Fitting a minibinder to a Bacteroidales PLAT domain-containing protein

The surface this binder covers is a patch of strands and loops where hydrophobic side chains lie among arginines and lysines, next to the end of the chain. It belongs to a PLAT domain-containing protein from Bacteroidales, of which the sequence below may be a single domain. Every structure and outcome described here is computed, and none comes from a measurement.

Target sequence: MTRSTVSSCHSLKIIPLSRVSRFARIKSRVVMLILGSEDDAVAVPGSVKVSTTSDNGIIKKKITFERSDVSDSTADALEGYKVSRLIATYVDESGKRRVAGSPDWPLSLDYSIGDGVFSVTLQGEDTAPDAFLMD

Starting minibinder, 80 residues: SFSRAEQRRLLRRFLRALDRLGEEDPELAPGVRRYRREMEEAFRRRGDFPAAHREVYPRIEDPAWRDVLEVIALSVEARA

Modelled complex:
Amino acid sequence: MTRSTVSSCHSLKIIPLSRVSRFARIKSRVVMLILGSEDDAVAVPGSVKVSTTSDNGIIKKKITFERSDVSDSTADALEGYKVSRLIATYVDESGKRRVAGSPDWPLSLDYSIGDGVFSVTLQGEDTAPDAFLMD
Amino acid sequence: SFSRAEQRRLLRRFLRALDRLGEEDPELAPGVRRYRREMEEAFRRRGDFPAAHREVYPRIEDPAWRDVLEVIALSVEARA
């Protein structure tokens, strides 16, 4: 049975896995320690969509967003993420901080340029829904 | 090394973070109560937050609890 959800979220941040020094999950909760701060995804407000598709016990996660600052420096930043293993954090529709991805199940990023924007996708597979991030 | 007041502050931060786990997920409440007690008892004996954590750490059988408590302890110490 295939199940899909899509929700609008905000405050999307990106963390290369190389900056995650500790990551621990218990039930639906994650605590982690990172080097430095989370990178702002610089998403166009209202463009962040978080979706999941559950099929045969595998959860496929996708986060899409747009960036309107089409420039070489933005493309360079996105190319850096594209070669990296990633974790993302965001605030869901209920106001809860969530974490997508983990050291064992990282996200990857891809993007395209069109209609005056970068269209960016973070995606990966997992065995569990996005956790709630402990502060 | 940290003063006695600073050591208590580290413990309070640890316990507050631990308590939040139990508030957010009732299934975690028994573990929160156990490890709160064990950390308080170890701190009473040691007077030193890192030493209290080192005393409790090997007694944690569940890897998920062990890892979570370690991350919380490291986070508390890093902000000291």

From helix 1, binder Leu21 rests against target Arg29 and Met134, and binder Glu24 forms a salt bridge with that arginine. Binder Leu28, in helix 2, meets target Ile26 and Lys27. Helix 4 sets Ala64, Trp65 and Val68 around target Ile26, and Val71 and Leu74 beside target Arg22. Each variant is made by substitution in the template, meaning the best binder design so far, and is compared with it.

What happens when R20I, L21S and V71W are made together? The variant underperforms badly in silico, and no reliable pose emerges. Serine shortens the side chain that lay against target Arg29 and Met134, isoleucine removes a charge near target Asp135, and tryptophan may crowd the valine's place by target Arg22, Val31 and Met32. Any of these could contribute.

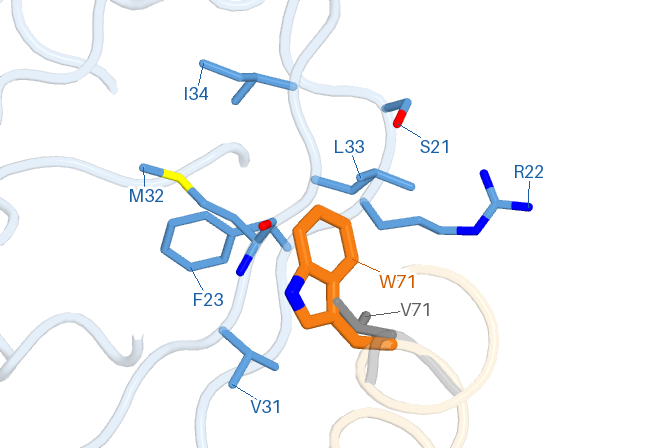
V71W, laid onto the template's pose near target Arg22, Val31 and Met32, with the old side chain gray, the new one orange and target residues blue. These views use one predicted model apiece and draw its polar contacts as dashes; a bond that most other predictions lack is treated as absent in the text.

How does helix 4 take W65L, V68W and S75F? Computed binding drops steeply, and the binder cannot be placed with confidence. Binder Trp65 and Val68 both lean on target Ile26 in the template, while Ser75 grazes target Met32 and Leu33. Redistributing so much bulk may spoil the fit of the helix.

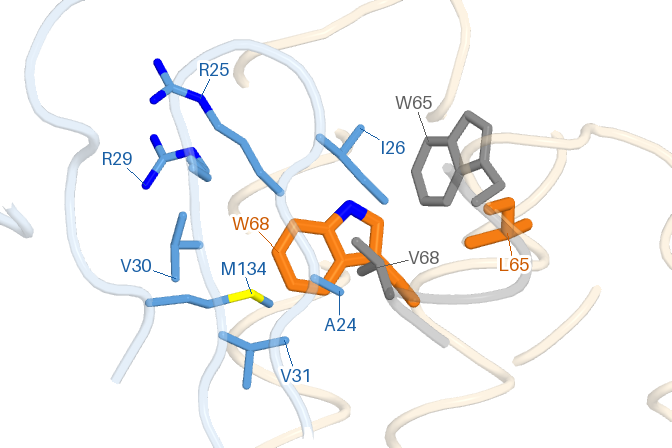
V68W and W65L, with target Ala24, Ile26 and Val31.

What does E24L do alone? The modelled interface deteriorates. Leucine keeps the packing and backbone hydrogen bond that binder Glu24 makes with target Arg29, but it cannot form the salt bridge. This suggests that a negative charge is useful beside this basic part of the target.

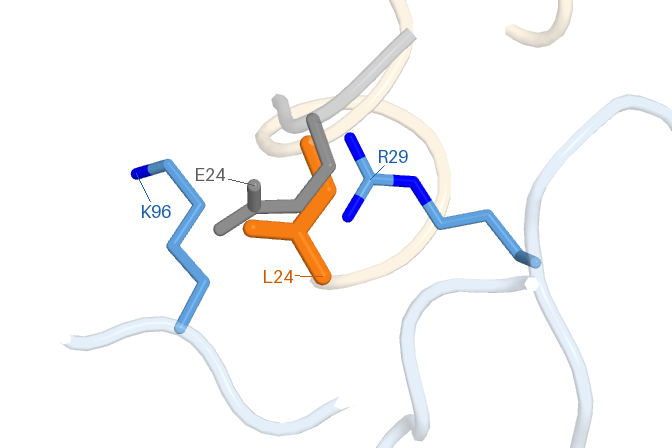
E24L, with target Arg29 and Lys96.

And if E24L comes with R20A and L74V? This variant underperforms by a wide margin in silico. Binder Leu24 leaves target Arg29 for Val30 and Met134. Binder Ala20 lacks the arginine's light contact with target Asp135, and Val74 only brushes target Ile34, where the leucine reached target Arg22. The losses probably add up.

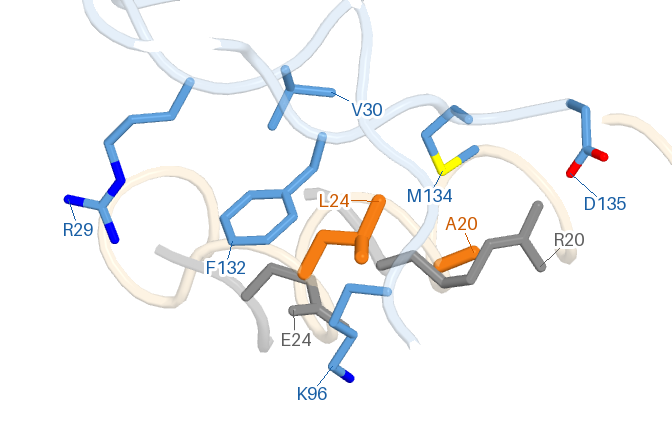
E24L and R20A, with target Arg29, Val30, Met134 and Asp135.

Does E27D, in helix 2, make a difference? Computed binding stays about level, and the template keeps Glu27. Either acid makes only glancing contact with target Lys27, so its length seems to matter little.

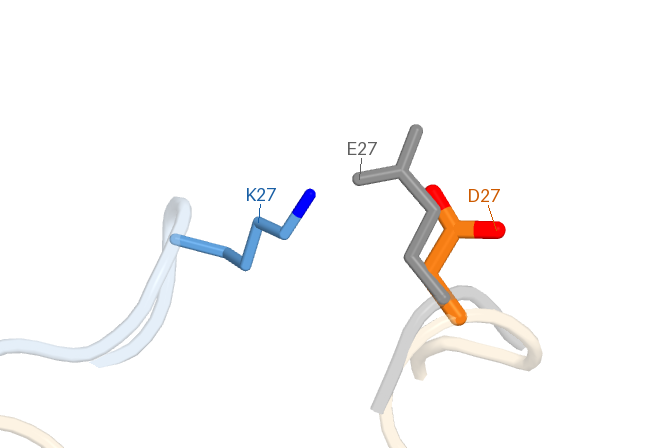
E27D, with target Lys27.

What comes of adding a single carbon with V71L? The modelled interface deteriorates sharply. Binder Leu71 still meets target Arg22 and Val31, but trades Met32 for Ala24 and Leu33. Elsewhere, binder Val68 loses target Val31, binder Leu74 loses target Arg22, and binder Glu24 loses its backbone hydrogen bond to target Arg29. New polar links to target Lys96 and Ser28 do not compensate. The longer side chain plausibly shifts how the binder sits.

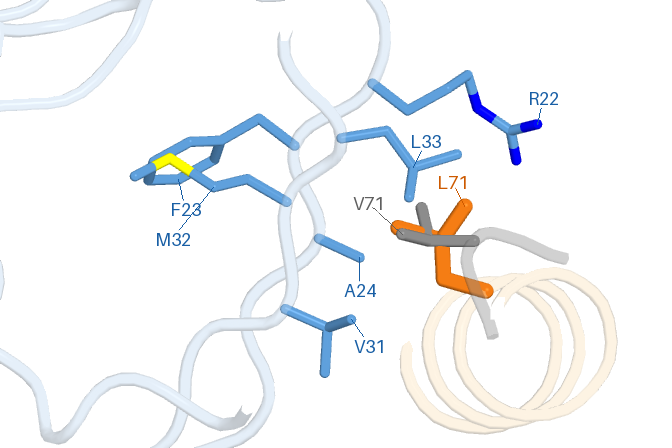
V71L, with target Arg22, Ala24, Val31, Met32 and Leu33.

How do L21K, V71A and L74F fare as a set? Computed binding goes far down, and the binder adopts another pose. Its Lys21 finds no lasting partner, Ala71 merely skims target His10, and Phe74 settles against target Ser8, Cys9, His10 and Glu93. Weakening the hydrophobic contacts at binder positions 21 and 71 may release the original site.

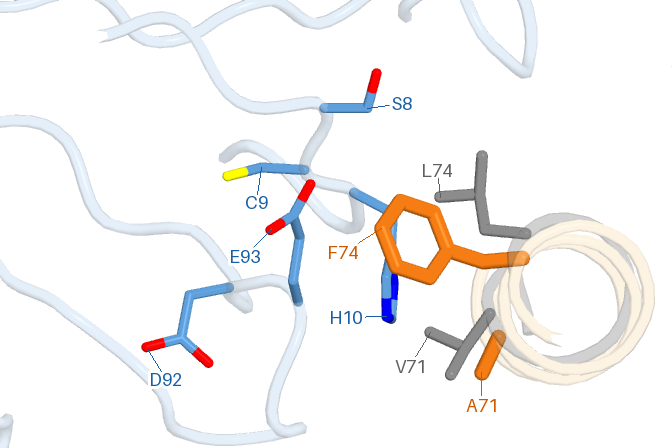
L74F and V71A, with the template laid onto the variant's pose near target Ser8, Cys9, His10 and Glu93.

What about F2R, near the binder's N-terminus? The modelled interface is essentially unchanged, and the substitution is not kept. Neither side chain makes sustained contact with the target from this loop.

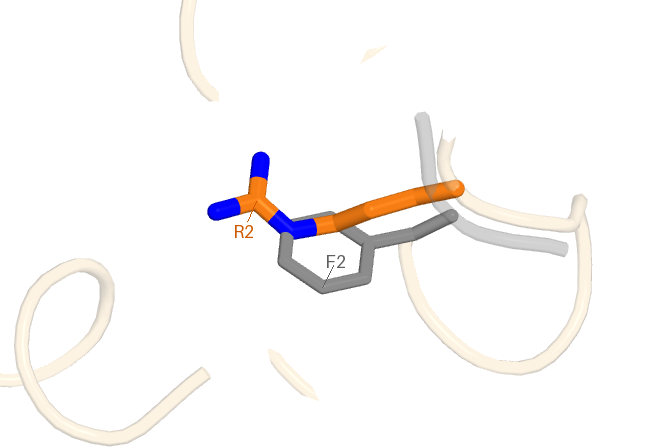
F2R, with no target residue close enough to draw.

Where do L21Q, D25A and V68K lead? The variant underperforms heavily in silico and has no dependable pose. Binder Val68 sits among target Ala24, Ile26 and Val31, where burying a lysine's charge is likely to be costly. That remains an inference, since binder Leu21 and Asp25, the latter lightly touching target Lys27 and Ser28, change too.

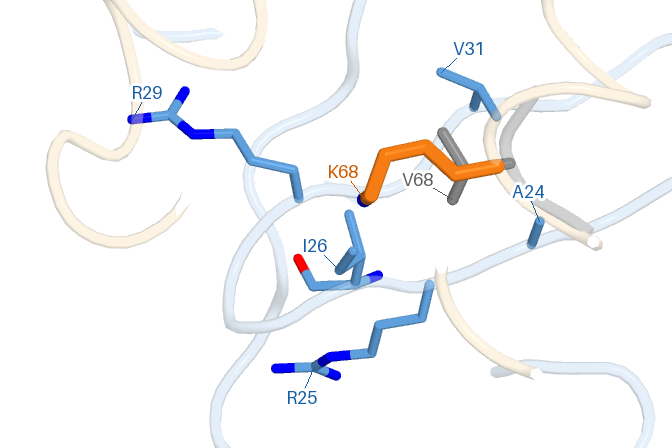
V68K, laid onto the template's pose near target Ala24, Ile26 and Val31.

What follows from W65V, V71M and S75M? Computed binding falls a long way, with no trustworthy pose to inspect. Valine offers target Ile26 much less surface than binder Trp65 does, and methionine lengthens position 71, as leucine did. Their separate effects, and that of binder Met75, are unknown.

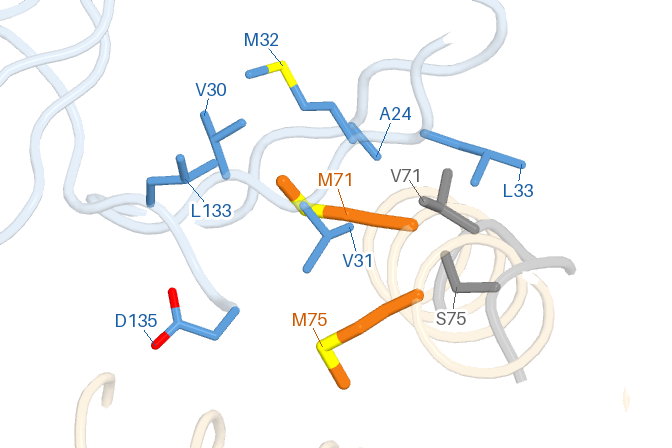
V71M and S75M, laid onto the template's pose near target Val31, Met32 and Leu33.

How does helix 1 respond to A17I? The modelled interface improves, and this variant becomes the template. Binder Ala17 has no consistent partner, whereas isoleucine just reaches target Met134. Binder Glu24 gives up its contacts with target Arg29 for a salt bridge with target Lys96, while binder Leu21 and Glu23 gain backbone hydrogen bonds to Arg29. The direct contact is so light that the benefit may lie in this rearrangement.

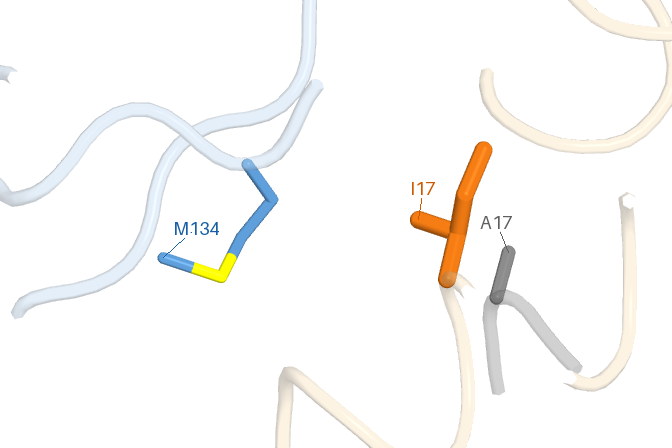
A17I, with target Met134.

With Ile17 in the binder, what do A64E, V68F and I72L do? Computed binding goes up, and all three enter the template. Binder Phe68 keeps the valine's contacts with target Ala24, Arg25, Ile26 and Val31 and extends to Arg29 and Val30. Binder Glu64 and Leu72 retain their predecessors' partners, target Ile26 and Val31 respectively. Binder Arg20 now lies against target Met134, and binder Glu24 regains its backbone hydrogen bond to target Arg29 as Leu21 and Glu23 lose theirs. The ring's broader coverage is a plausible cause, though no variant isolates it.

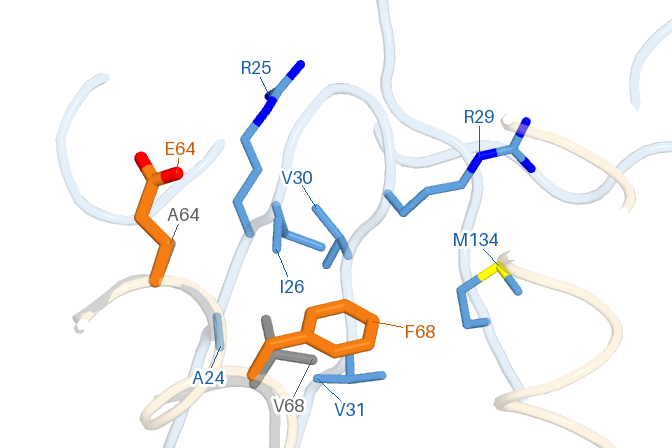
V68F and A64E, with target Ala24, Ile26, Arg29, Val30 and Val31.

What is the effect of E24K, E64S and L72F? The modelled interface deteriorates greatly. Reversing the charge at binder position 24 removes the salt bridges to target Arg29 and Lys96, and probably adds repulsion. Binder Ser64 hardly reaches target Ile26, and Phe72 turns from target Val31 to Met134, against which binder Arg20 stops packing. A new salt bridge from binder Asp25 to target Arg29 is not enough to offset this.

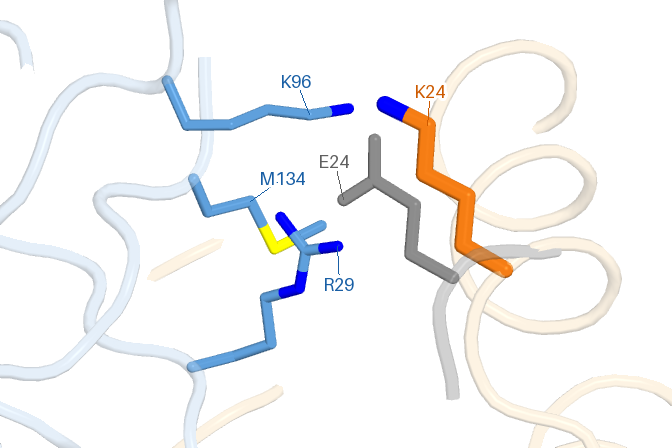
E24K, with target Arg29, Lys96 and Met134.

Does lengthening an acid with D67E matter? The variant performs much like the template in silico, so Asp67 stays. The aspartate forms a salt bridge with target Arg22, while the glutamate rests on target Ala24 instead, apparently an even exchange.

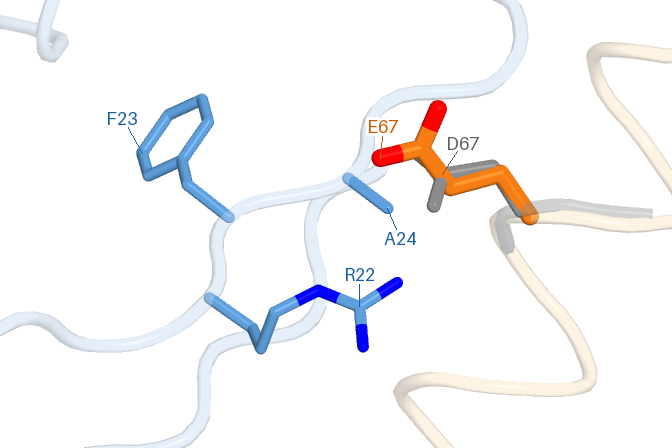
D67E, with target Arg22, Phe23 and Ala24.

How about R20N, L28Y and D67V together? Computed binding goes down sharply. Binder Tyr28 meets target Ile26 and Lys27 as the leucine does. However, binder Asn20 loses the arginine's hydrogen bonds to the backbone of target Leu133 and Asp135, along with its packing against Met134, and binder Val67 cannot form the salt bridge with target Arg22. These losses look like the likelier explanation.

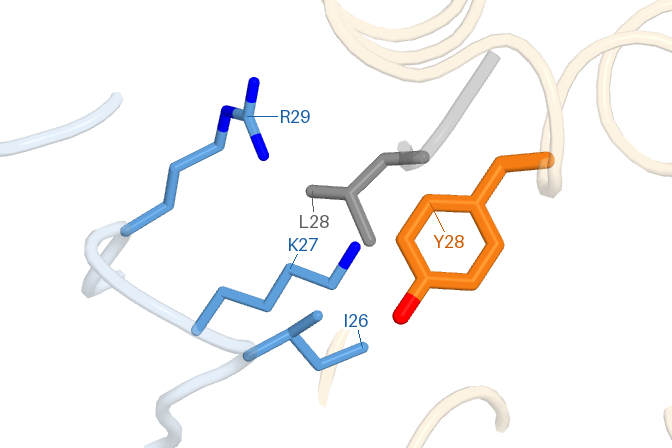
L28Y, with target Ile26, Lys27 and Arg29.

What happens with L21Q, D25E and F68I? The variant outperforms the template in silico and replaces it. Binder Gln21 hydrogen-bonds to target Arg29 while still lying against Met134. Where binder Asp25 only grazed the target, the longer Glu25 makes a hydrogen bond to target Ser28 and a salt bridge with Arg29. Binder Ile68 keeps target Ala24, Arg25 and Ile26, trading the ring's other contacts for Met134. Better polar pairing around Arg29 may explain the gain. L21Q also appeared in a variant that fared poorly, alongside D25A and V68K, so a group's outcome is no verdict on each member.

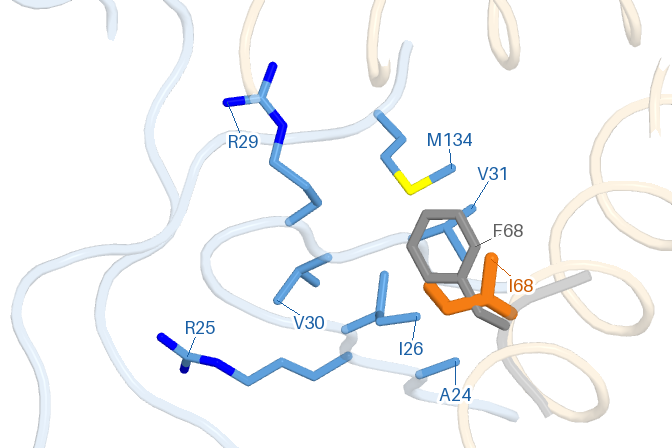
F68I, with target Ala24, Arg25, Ile26 and Met134.

This variant is the best overall. It carries A17I, L21Q, D25E, A64E, V68I and I72L, far outperforms the starting design in silico, and has a confidently predicted interface.

Final sequence: SFSRAEQRRLLRRFLRILDRQGEEEPELAPGVRRYRREMEEAFRRRGDFPAAHREVYPRIEDPEWRDILEVLALSVEARA

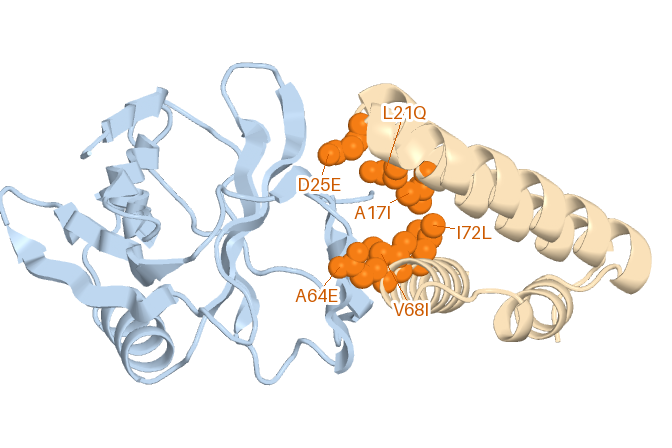
The whole final complex, with the target pale blue, the binder pale orange and side chains that differ from the start as orange spheres.

What, then, does this target want from a binder? The predictions favor a hydrophobic center over target Ala24, Ile26 and Val31, supplied by binder Leu28, Trp65, isoleucine or phenylalanine at 68, and a compact valine at 71. They also favor isoleucine at binder position 17, against target Met134.

Around that center they favor complementary polar groups: binder Gln21, Glu24 and Glu25 for target Arg29, with Glu24 also reaching target Lys96, and an arginine at binder position 20 for the backbone of the target's C-terminus. In the final model, binder Asp67 and Glu70 also pair with target Arg22, and binder Arg13 and Arg79 with target Asp135, although of these only position 67 is varied.

The clearest things to avoid, each tested alone, are replacing the acid at binder position 24 with leucine and enlarging Val71 to leucine. With less certainty, because they come in groups, the predictions also disfavor lysine at 24, lysine or tryptophan at 68, and the loss of binder Arg20 or Trp65.